# Side-chain swaps in an antibody against a Galdieria globin

The binder covers a mostly helical surface of a globin domain-containing protein from Galdieria. The site takes in a stretch near the amino terminus, a central region rich in acidic side chains, and a later helix with exposed hydrophobic residues.

Target sequence: MVRQVLNSEEIQLVQQSWSKVEDRQHLIGEAFYHLLFETYPSLKPLFRSDMEKQKKLLVNMVDKGVKLLSDTDKLEIALYNLGKRHRKYGVKEEHFPYVGETLLKVLKQFLGDELDEKSLNAWEAIYQYWVVFMLDGMK

Starting antibody Fv: VH: EVQLLESGGGLVQPGGSLRLSCAASGFTFSRGRMGWVRQAPGKGLEWVSSILSRVKIIYYADSVKGRFTISRDNSKNTLYLQMNSLRAEDTAVYYCAKSEVDDDGERKIYWGQGTLVTVSS VL: DIQMTQSPSSLSASVGDRVTITCRASQYVDKGLNWYQQKPGKAPKLLIYSASTLQSGVPSRFSGSGSGTDFTLTISSLQPEDFATYYCQQSLLDIRTFGQGTKVEIK

A model of the two together, with the target as the first chain:
């Protein structure tokens, strides 16, 4: 765990880049699970429900996580509760890097050069911030 | 009914130490943000230090870094501020505050009544 | 740390006046800004959070606006009980700094 502190530039970069793909959320969900299971087939059993529902839930969680960056108190409780749910389904700490890597690759596919190195680093920092509070909920 | 009650203030010489306590009742102590805010006589509010939930993320104002230590004891529902190497400019009323959002999205912000710390020779 | 600068430092106004207090953040804070009211000898009271959301039990004559770096608290019709000092506080980041305060005196 390298970084647990947000700064205002990182939040702004994540919000700006996410706003550019907001109207394509369904396509992001499809690309995410396709790439995740292609790269990490052993994760497939963790996703027990209807895959159309899972794609929607993922994108809604990311959208909420980005929008709540403007209210970190609400963000923290939302992530804590999400972590509690993930514990019930057998998700483990070692799974989060795979999910994060996949998300960043999909965002890069959709944004191309608009997701520059600074924006990519901001998404990495934000994801690690999210994971801190999800792991607290998983305890 | 949530209450925060500070104690431990008093008169102390420059270079001395005090430990402030903030006893909390009526809520789940382990969630949200807690911290200390101070107000020098006739002056504005100054954030001093915060501790987030159970994740051990702690922040200090530059003016107190290295001299003050925030901690908590969940078994006693108590937040502490250990103040060392005190200076005249640390003279203030010290408030304990808690900020949280419940499961319904309601914002809850609680303040104690304050405890006076006077640093004077 | 994000510095919060309030303007004016103090003002005098008559009952019924519209009062405007501004707050500027040194860095982007999105809508992460709270407004507090403090009367002498009392702990601060939250008026507005998330820049524009009125806290439960606060009179509707109080309103907040702004995002990014520039924020405004407005009291549409000043009442005698509004004599107090008002503080902004950024709440986007974990280091939750306050403005220096604005004292409102009723003439």
């Amino acid at each position: 765990m390298v970084r647990q502190v947000l700064n205002s530039e990182e939040i702004q970069l994540v919000q700006q880049s996410w706003s550019k793909v907001e109207d394509r959320q369904h396509l992001i969900g499809e690309a995410f699970y396709h790439l995740l299971f292609e790269t990490y087939p052993s994760l497939k059993p963790l996703f027990r429900s209807d895959m159309e529902k899972q794609k929607k839930l993922l994108v809604n969680m990311v959208d909420k996580g980005v929008k709540l960056l403007s209210d970190t108190d609400k963000l923290e409780i939302a992530l804590y509760n999400l972590g509690k749910r993930h514990r019930k389904y057998g998700v483990k700490e070692e799974h989060f890097p795979y999910v994060g890597e996949t998300l960043l690759k999909v965002l890069k596919q959709f944004l191309g050069d608009e997701l520059d190195e600074k924006s990519l680093n901001a998404w990495e920092a934000i994801y690690q911030y999210w994971v801190v509070f999800m792991l607290d909920g998983m305890k | 009914e949530v209450q925060l009650l500070e104690s431990g203030g008093g008169l102390v010489q420059p270079g001395g130490s005090l430990r402030l306590s903030c006893a909390a009742s009526g809520f789940t102590f382990s969630r949200g943000r807690m911290g200390w805010v101070r107000q020098a006589p006739g002056k504005g509010l100054e954030w001093v230090s915060s501790i987030l939930s159970r994740v051990k993320i702690i922040y200090y104002a530059d003016s107190v870094k290295g001299r003050f230590t925030i901690s908590r004891d969940n078994s006693k529902n108590t937040l502490y501020l250990q103040m060392n190497s005190l200076r005249a400019e640390d003279t203030a009323v010290y408030y304990c505050a808690k900020s949280e959002v419940d499961d319904d999205g309601e914002r809850k912000i609680y303040w104690g009544q304050g405890t006076l710390v006077t640093v004077s020779s | 740390d994000i510095q919060m600068t309030q303007s004016p430092s103090s003002l005098s106004a008559s009952v019924g006046d519209r009062v405007t207090i501004t707050c500027r953040a040194s860095q982007y804070v999105d809508k992460g800004l709270n407004w507090y009211q403090q009367k002498p000898g009392k702990a601060p009271k939250l008026l507005i959070y998330s820049a524009s959301t009125l806290q439960s039990g606060v009179p509707s004559r109080f309103s907040g606006s702004g995002s990014g770096t520039d924020f405004t608290l407005t009291i549409s019709s000043l009442q005698p009980e509004d004599f107090a000092t008002y503080y902004c506080q950024q709440s986007l980041l974990d280091i939750r700094t306050f403005g220096q305060g604005t004292k409102v005196e009723i003439k």

Numbering runs sequentially along each chain shown, without an antibody numbering scheme, and binder residues are marked heavy or light. All structures and outcomes here are computed predictions, not measurements. Each variant is built on the incumbent, the best design so far, and compared with it.

## Heavy R107Q/light L92Q

Q: What is the predicted binding outcome of heavy R107Q/light L92Q?

A: A large reduction. In the incumbent, heavy Arg107 in CDR-H3 forms salt bridges with target Asp71 and Asp73, while light Leu92 in CDR-L3 rests against target Ile11 and Ser70. The glutamines remove a positive charge and a hydrophobic surface together. The variant cannot be placed reliably on the target, and neither swap can be blamed alone.

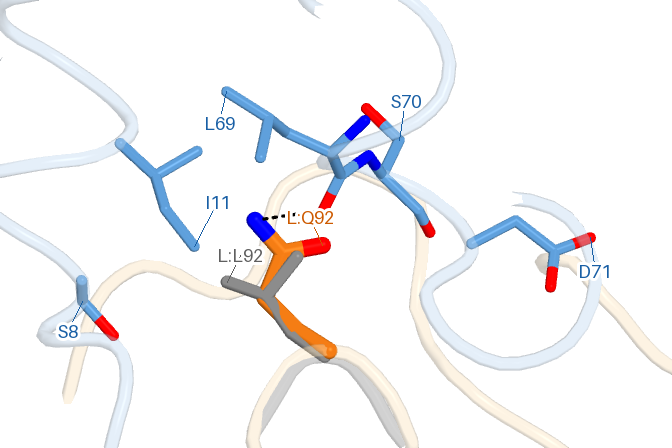
Light L92Q near target Ser8, Ile11 and Ser70, with the old side chain gray, the new one orange and target residues blue. Throughout, dashed lines are the polar contacts of just the one model drawn; some don't hold up in repeat predictions, and the text doesn't count them.

## Light D94E

Q: How does light D94E affect recognition of the target?

A: Predicted recognition is essentially the same, so the incumbent stays. Light Asp94 in CDR-L3 sits near target Glu76, another negative charge. The longer glutamate makes a hydrogen bond to target Thr72, but it keeps that charge, which may limit any benefit.

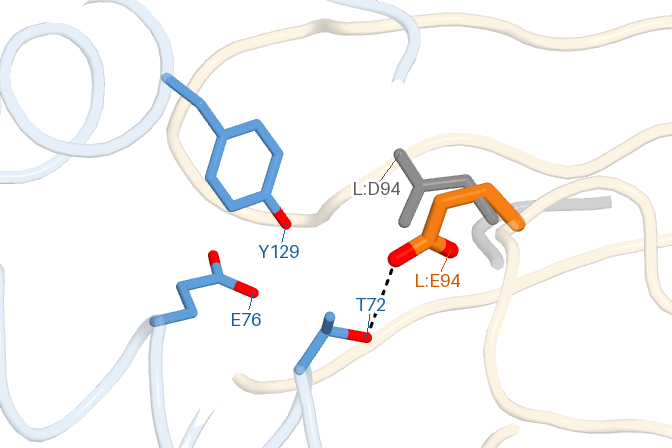
Light D94E with target Thr72, Glu76 and Tyr129.

## Heavy Y59V/light R96S

Q: Does heavy Y59V/light R96S make the binder stick better?

A: No, predicted binding is far worse, and no dependable bound arrangement emerges. Heavy Tyr59 in CDR-H2 lies against target Val5. Light Arg96 in CDR-L3 hydrogen-bonds to target Thr72 and pairs with Asp73. Serine has neither the reach nor the charge of arginine, a plausible cause, although this variant does not separate the swaps.

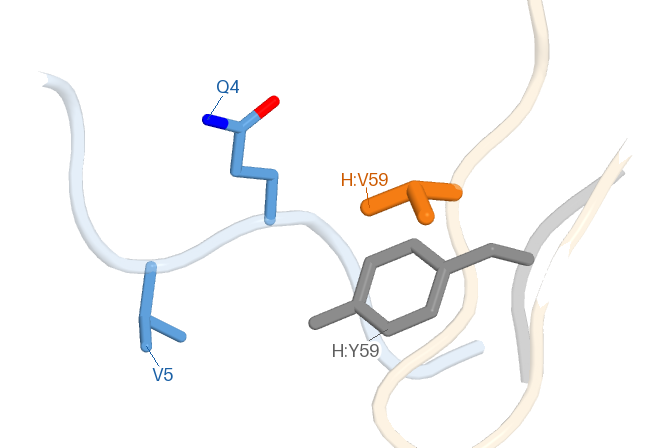
Heavy Y59V with target Gln4 and Val5.

## Light D94P

Q: Is binding worse or better with light D94P?

A: Far worse, by prediction. Proline removes the negative charge near target Glu76, but it also restricts the backbone and lacks an amide hydrogen. It may distort CDR-L3, though the modelled complex is too uncertain to show this.

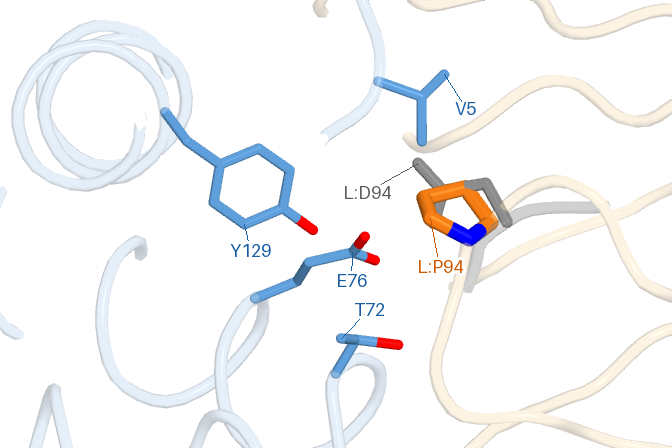
Light D94P with target Val5, Thr72, Glu76 and Tyr129.

## Heavy R33Q/V101R

Q: What happens to binding with heavy R33Q/V101R?

A: A large predicted reduction, with no trustworthy placement on the target. Heavy Arg33 in CDR-H1 hydrogen-bonds to target Thr72 and forms salt bridges with Asp73 and Glu76. Heavy Val101 in CDR-H3 fits against target Asp73, Lys74 and Ile77. Glutamine gives up the charge pairing, while arginine may crowd the valine's site and repel Lys74. Either could account for the loss.

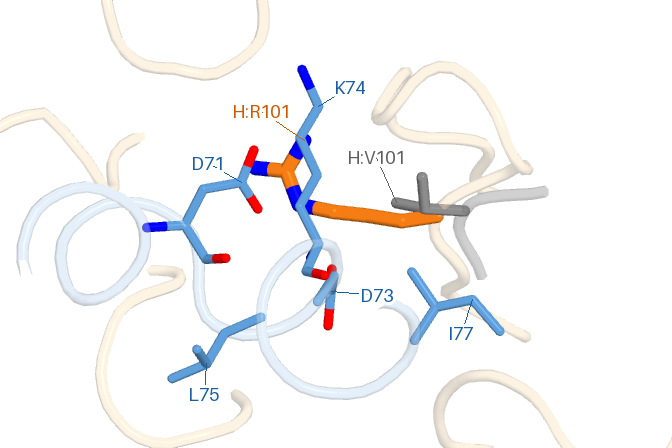
Heavy V101R, laid onto the earlier design's pose, with target Asp73, Lys74 and Ile77.

## Heavy R107I

Q: What does heavy R107I do to recognition of the target?

A: Recognition looks about the same in the prediction, and the swap is not kept. The salt bridges to target Asp71 and Asp73 give way to isoleucine packing against Asp73 and Lys74. Elsewhere, light Asp30 and Asp94 gain hydrogen bonds to target Ser70 and Tyr129, respectively. These contacts may compensate, and a positive charge at heavy 107 appears dispensable.

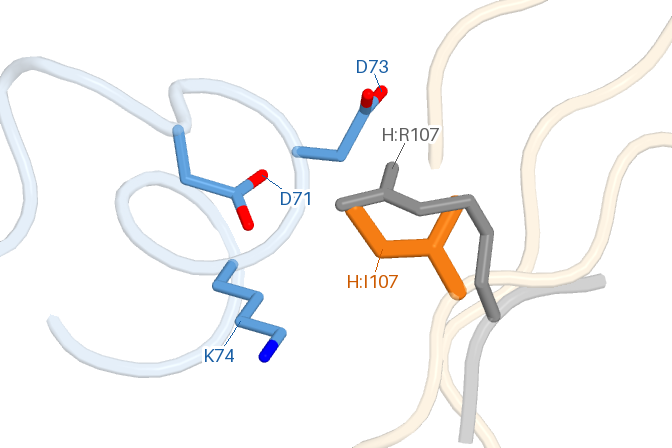
Heavy R107I with target Asp71, Asp73 and Lys74.

## Heavy D104E/light K31I

Q: Does the binder hold the target better with heavy D104E/light K31I?

A: Yes, predicted binding improves, and this variant becomes the incumbent. Heavy 104 in CDR-H3 makes no lasting target contact with either side chain. Light Lys31 in CDR-L1 makes none either, whereas isoleucine grazes target Ser70, and neighbouring light Asp30 gains a hydrogen bond to that serine. CDR-L1 may settle better, but the credit cannot go to one swap.

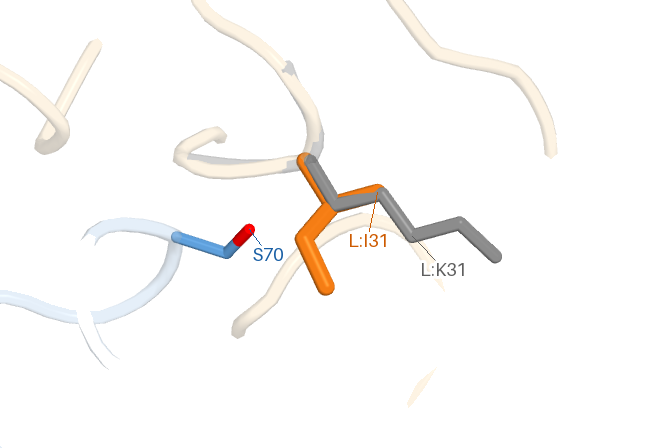
Light K31I with target Ser70.

## Light Y28L

Q: Is binding better or worse with light Y28L?

A: Worse, as modelled. Light Tyr28 in CDR-L1 lies against target Gln12 and hydrogen-bonds to Gln15. Leucine offers only a backbone hydrogen bond to target Ser8, and light Asp30 also loses its bond to Gln15 and its packing against Ser70. Tyrosine's broad ring and hydroxyl seem to suit this polar helix face better.

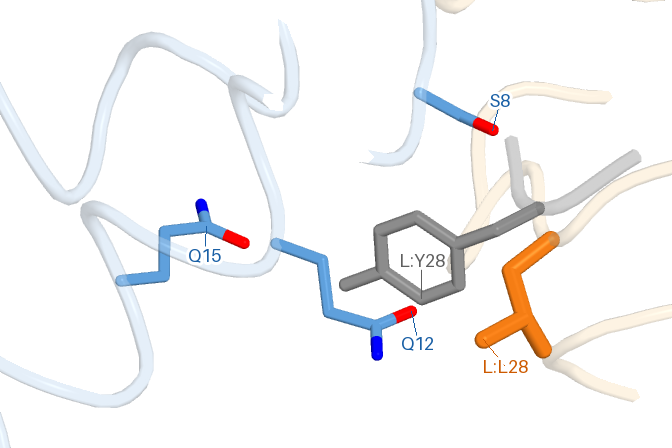
Light Y28L with target Ser8, Gln12 and Gln15.

## Heavy S30D/S99T

Q: What is the binding outcome of heavy S30D/S99T?

A: A predicted improvement, and both swaps join the incumbent. Heavy 30 in CDR-H1 has no persistent target contact before or after. In CDR-H3, heavy Ser99 hydrogen-bonds to target Asp73, which the threonine only brushes. The contacts do not explain the gain.

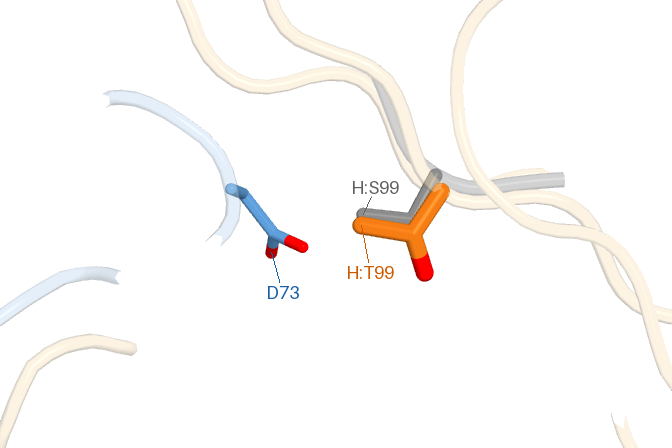
Heavy S99T with target Asp73.

## Heavy V55H/light Q27K

Q: How well does the binder recognise the target after heavy V55H/light Q27K?

A: About as well as before, by prediction, so the incumbent stands. Heavy Val55 in CDR-H2 nestles against target Val132, Phe133 and Asp136, and light Gln27 in CDR-L1 hydrogen-bonds to target Ser8. Neither replacement keeps a stable contact, and heavy Arg54 loses its hold on target Tyr80 and Asp136. New contacts may offset this: heavy Ile57 meets target Tyr129 and Val132, and the backbone of heavy Gly32 bonds to target Glu76.

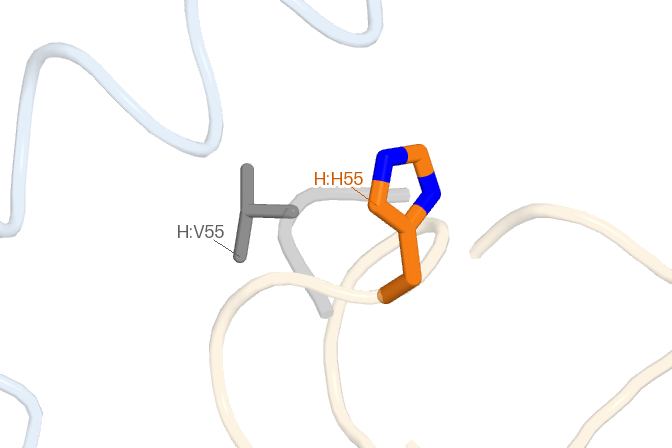
Heavy V55H, with the old binder laid onto the new pose and no target residue close enough to draw.

## Heavy R107K/light L93H

Q: Does heavy R107K/light L93H help the binder stick?

A: No, computed binding is far worse. Heavy Lys107 preserves the salt bridges to target Asp71 and Asp73. In CDR-L3, light Leu93 rests against target Asn7 and Ser8, whereas histidine hydrogen-bonds to the backbone of Leu6. Since heavy 107 tolerates even isoleucine, suspicion falls on the lost leucine packing, but that swap is not isolated and the contacts hardly explain so large a drop.

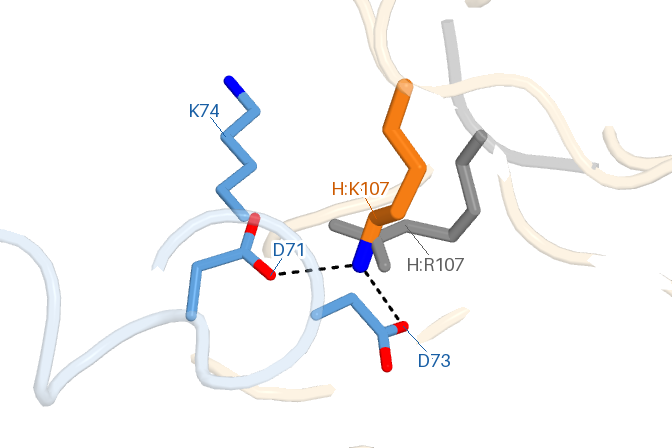
Heavy R107K with target Asp71, Asp73 and Lys74.

## Heavy K56D/light D94L

Q: Is binding worse or better with heavy K56D/light D94L?

A: Worse, in the prediction. Leucine at light 94 removes the like charge near target Glu76 but finds no regular partner. Heavy 56 in CDR-H2 makes no sustained contact either way, though reversing its charge could be unfavourable near an acidic surface. The contacts leave the cause open.

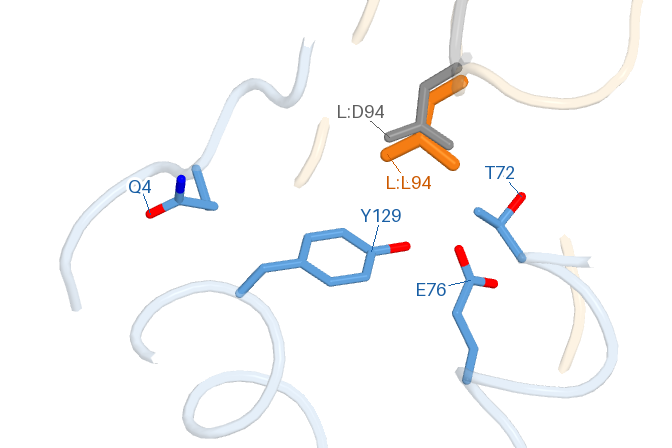
Light D94L with target Gln4, Thr72, Glu76 and Tyr129.

## Light D30N/G32V

Q: What outcome does light D30N/G32V have for binding?

A: A large predicted reduction, leaving the bound arrangement uncertain. In CDR-L1, light Asp30 hydrogen-bonds to target Gln15 and Ser70, while light Gly32 just reaches Ser70. Asparagine removes the charge and turns an acceptor into a donor, and valine adds bulk where there may be little room. Either might unseat the loop.

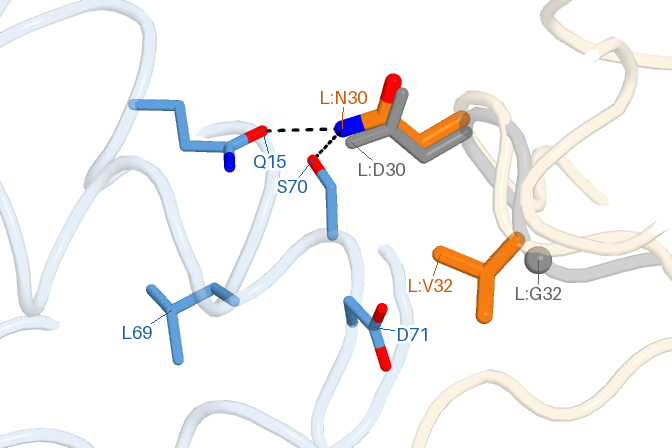
Light D30N/G32V with target Gln15, Leu69, Ser70 and Asp71.

## Heavy K56S/light Y28D

Q: What is the effect of heavy K56S/light Y28D on recognition?

A: Predicted recognition suffers. Light Asp28 touches and hydrogen-bonds to target Gln12, but the tyrosine's bonds to Ser8 and Gln15 disappear. Heavy Ser56 gains a hydrogen bond to target Asp136, while heavy Arg54 loses its salt bridge there and its contact with Tyr80. The result fits a preference for tyrosine at light 28, although the rearranged CDR-H2 contacts may also contribute.

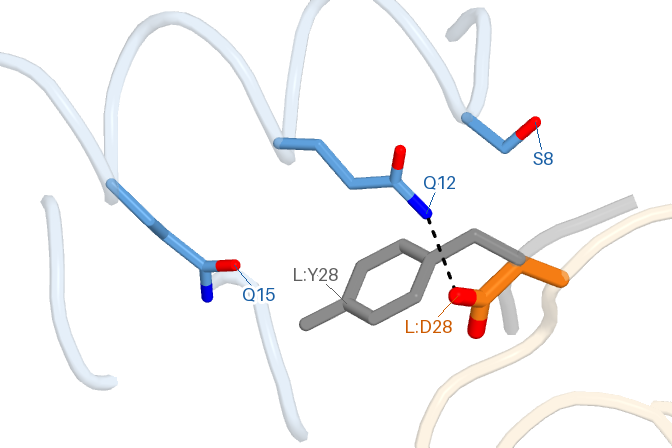
Light Y28D with target Ser8, Gln12 and Gln15.

## Heavy T99N/light D30T

Q: Does heavy T99N/light D30T give a better hold on the target?

A: No, binding is expected to be far worse, and no reliable complex is predicted. Heavy Thr99 only skims target Asp73, whereas light Asp30 bonds to target Gln15 and Ser70. A branched, neutral threonine probably cannot reproduce that link, though the larger asparagine at heavy 99 may share the blame.

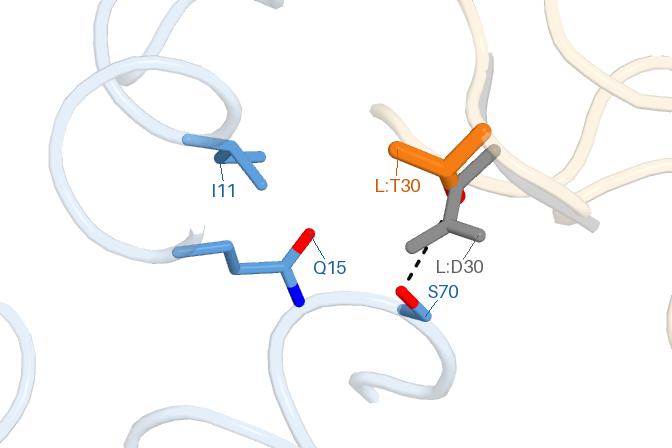
Light D30T with target Ile11, Gln15 and Ser70.

## Heavy Y59V

Q: Is binding worse or better with heavy Y59V alone?

A: Better, by prediction, and the variant becomes the incumbent. Valine still lies against target Val5, so the aromatic ring seems unnecessary. Heavy Ile57 gains packing against target Phe133, while light Leu92 loses a backbone hydrogen bond to target Thr72. The smaller side chain may let CDR-H2 fit more closely. This also points to light R96S as the harmful swap in the earlier pairing, although the background sequence differs.

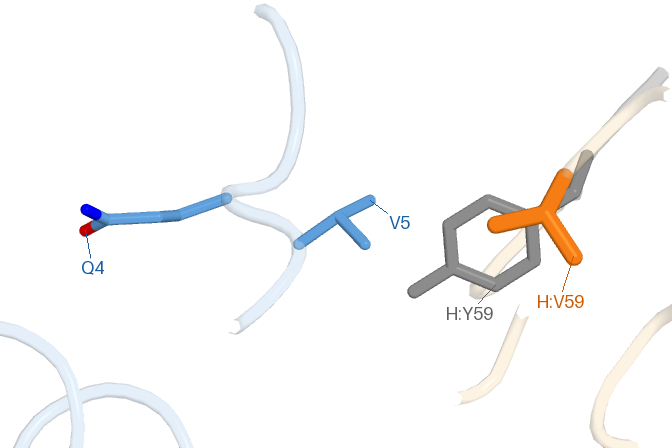
Heavy Y59V beside target Gln4 and Val5.

## The resulting design

The best design carries heavy S30D/Y59V/S99T/D104E and light K31I. Its predicted binding is far better than that of the starting antibody, with moderate confidence in the modelled interface.

Final sequence: VH: EVQLLESGGGLVQPGGSLRLSCAASGFTFDRGRMGWVRQAPGKGLEWVSSILSRVKIIVYADSVKGRFTISRDNSKNTLYLQMNSLRAEDTAVYYCAKTEVDDEGERKIYWGQGTLVTVSS VL: DIQMTQSPSSLSASVGDRVTITCRASQYVDIGLNWYQQKPGKAPKLLIYSASTLQSGVPSRFSGSGSGTDFTLTISSLQPEDFATYYCQQSLLDIRTFGQGTKVEIK

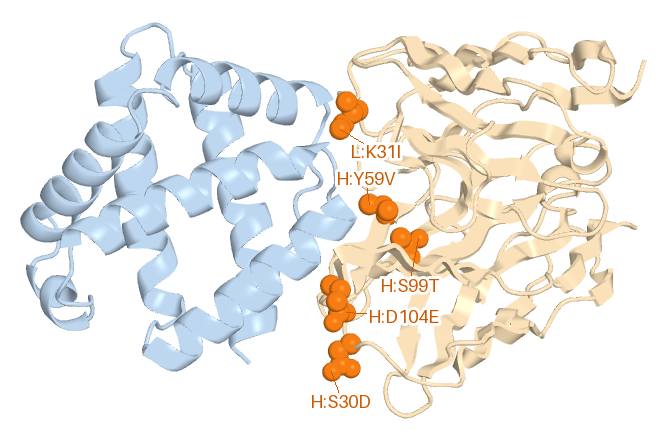
The whole final complex, with the target pale blue, the binder pale orange and side chains that differ from the start as orange spheres.

## What this target wants from a binder

At the acidic centre, the predictions favor arginines at heavy 33 and light 96, both engaging target Thr72 and Asp73, with compact heavy Val101 alongside. The evidence for each comes from paired swaps. Heavy 107 can use either arginine's charge or isoleucine's packing.

Near the target's amino terminus and Ser70, they favor light Tyr28 and Asp30 for hydrogen bonding, supported by nonpolar light Ile31, Leu92 and Leu93. Of these, only the tyrosine is tested by a lone swap. Against target Val5, valine at heavy 59 is preferred to tyrosine.

On the later helix, the favored design covers target Val132 and Phe133 with hydrophobic heavy Leu52, Val55 and Ile57, and pairs heavy Arg54 with target Asp136, though this patch tolerates some rearrangement.

The predictions argue against proline at light 94 and against replacing light Tyr28. With less certainty about the individual swaps, they also discourage neutralising heavy Arg33, light Arg96 or light Asp30, adding bulk at light 32 or heavy 101, and putting polar side chains in place of the CDR-L3 leucines.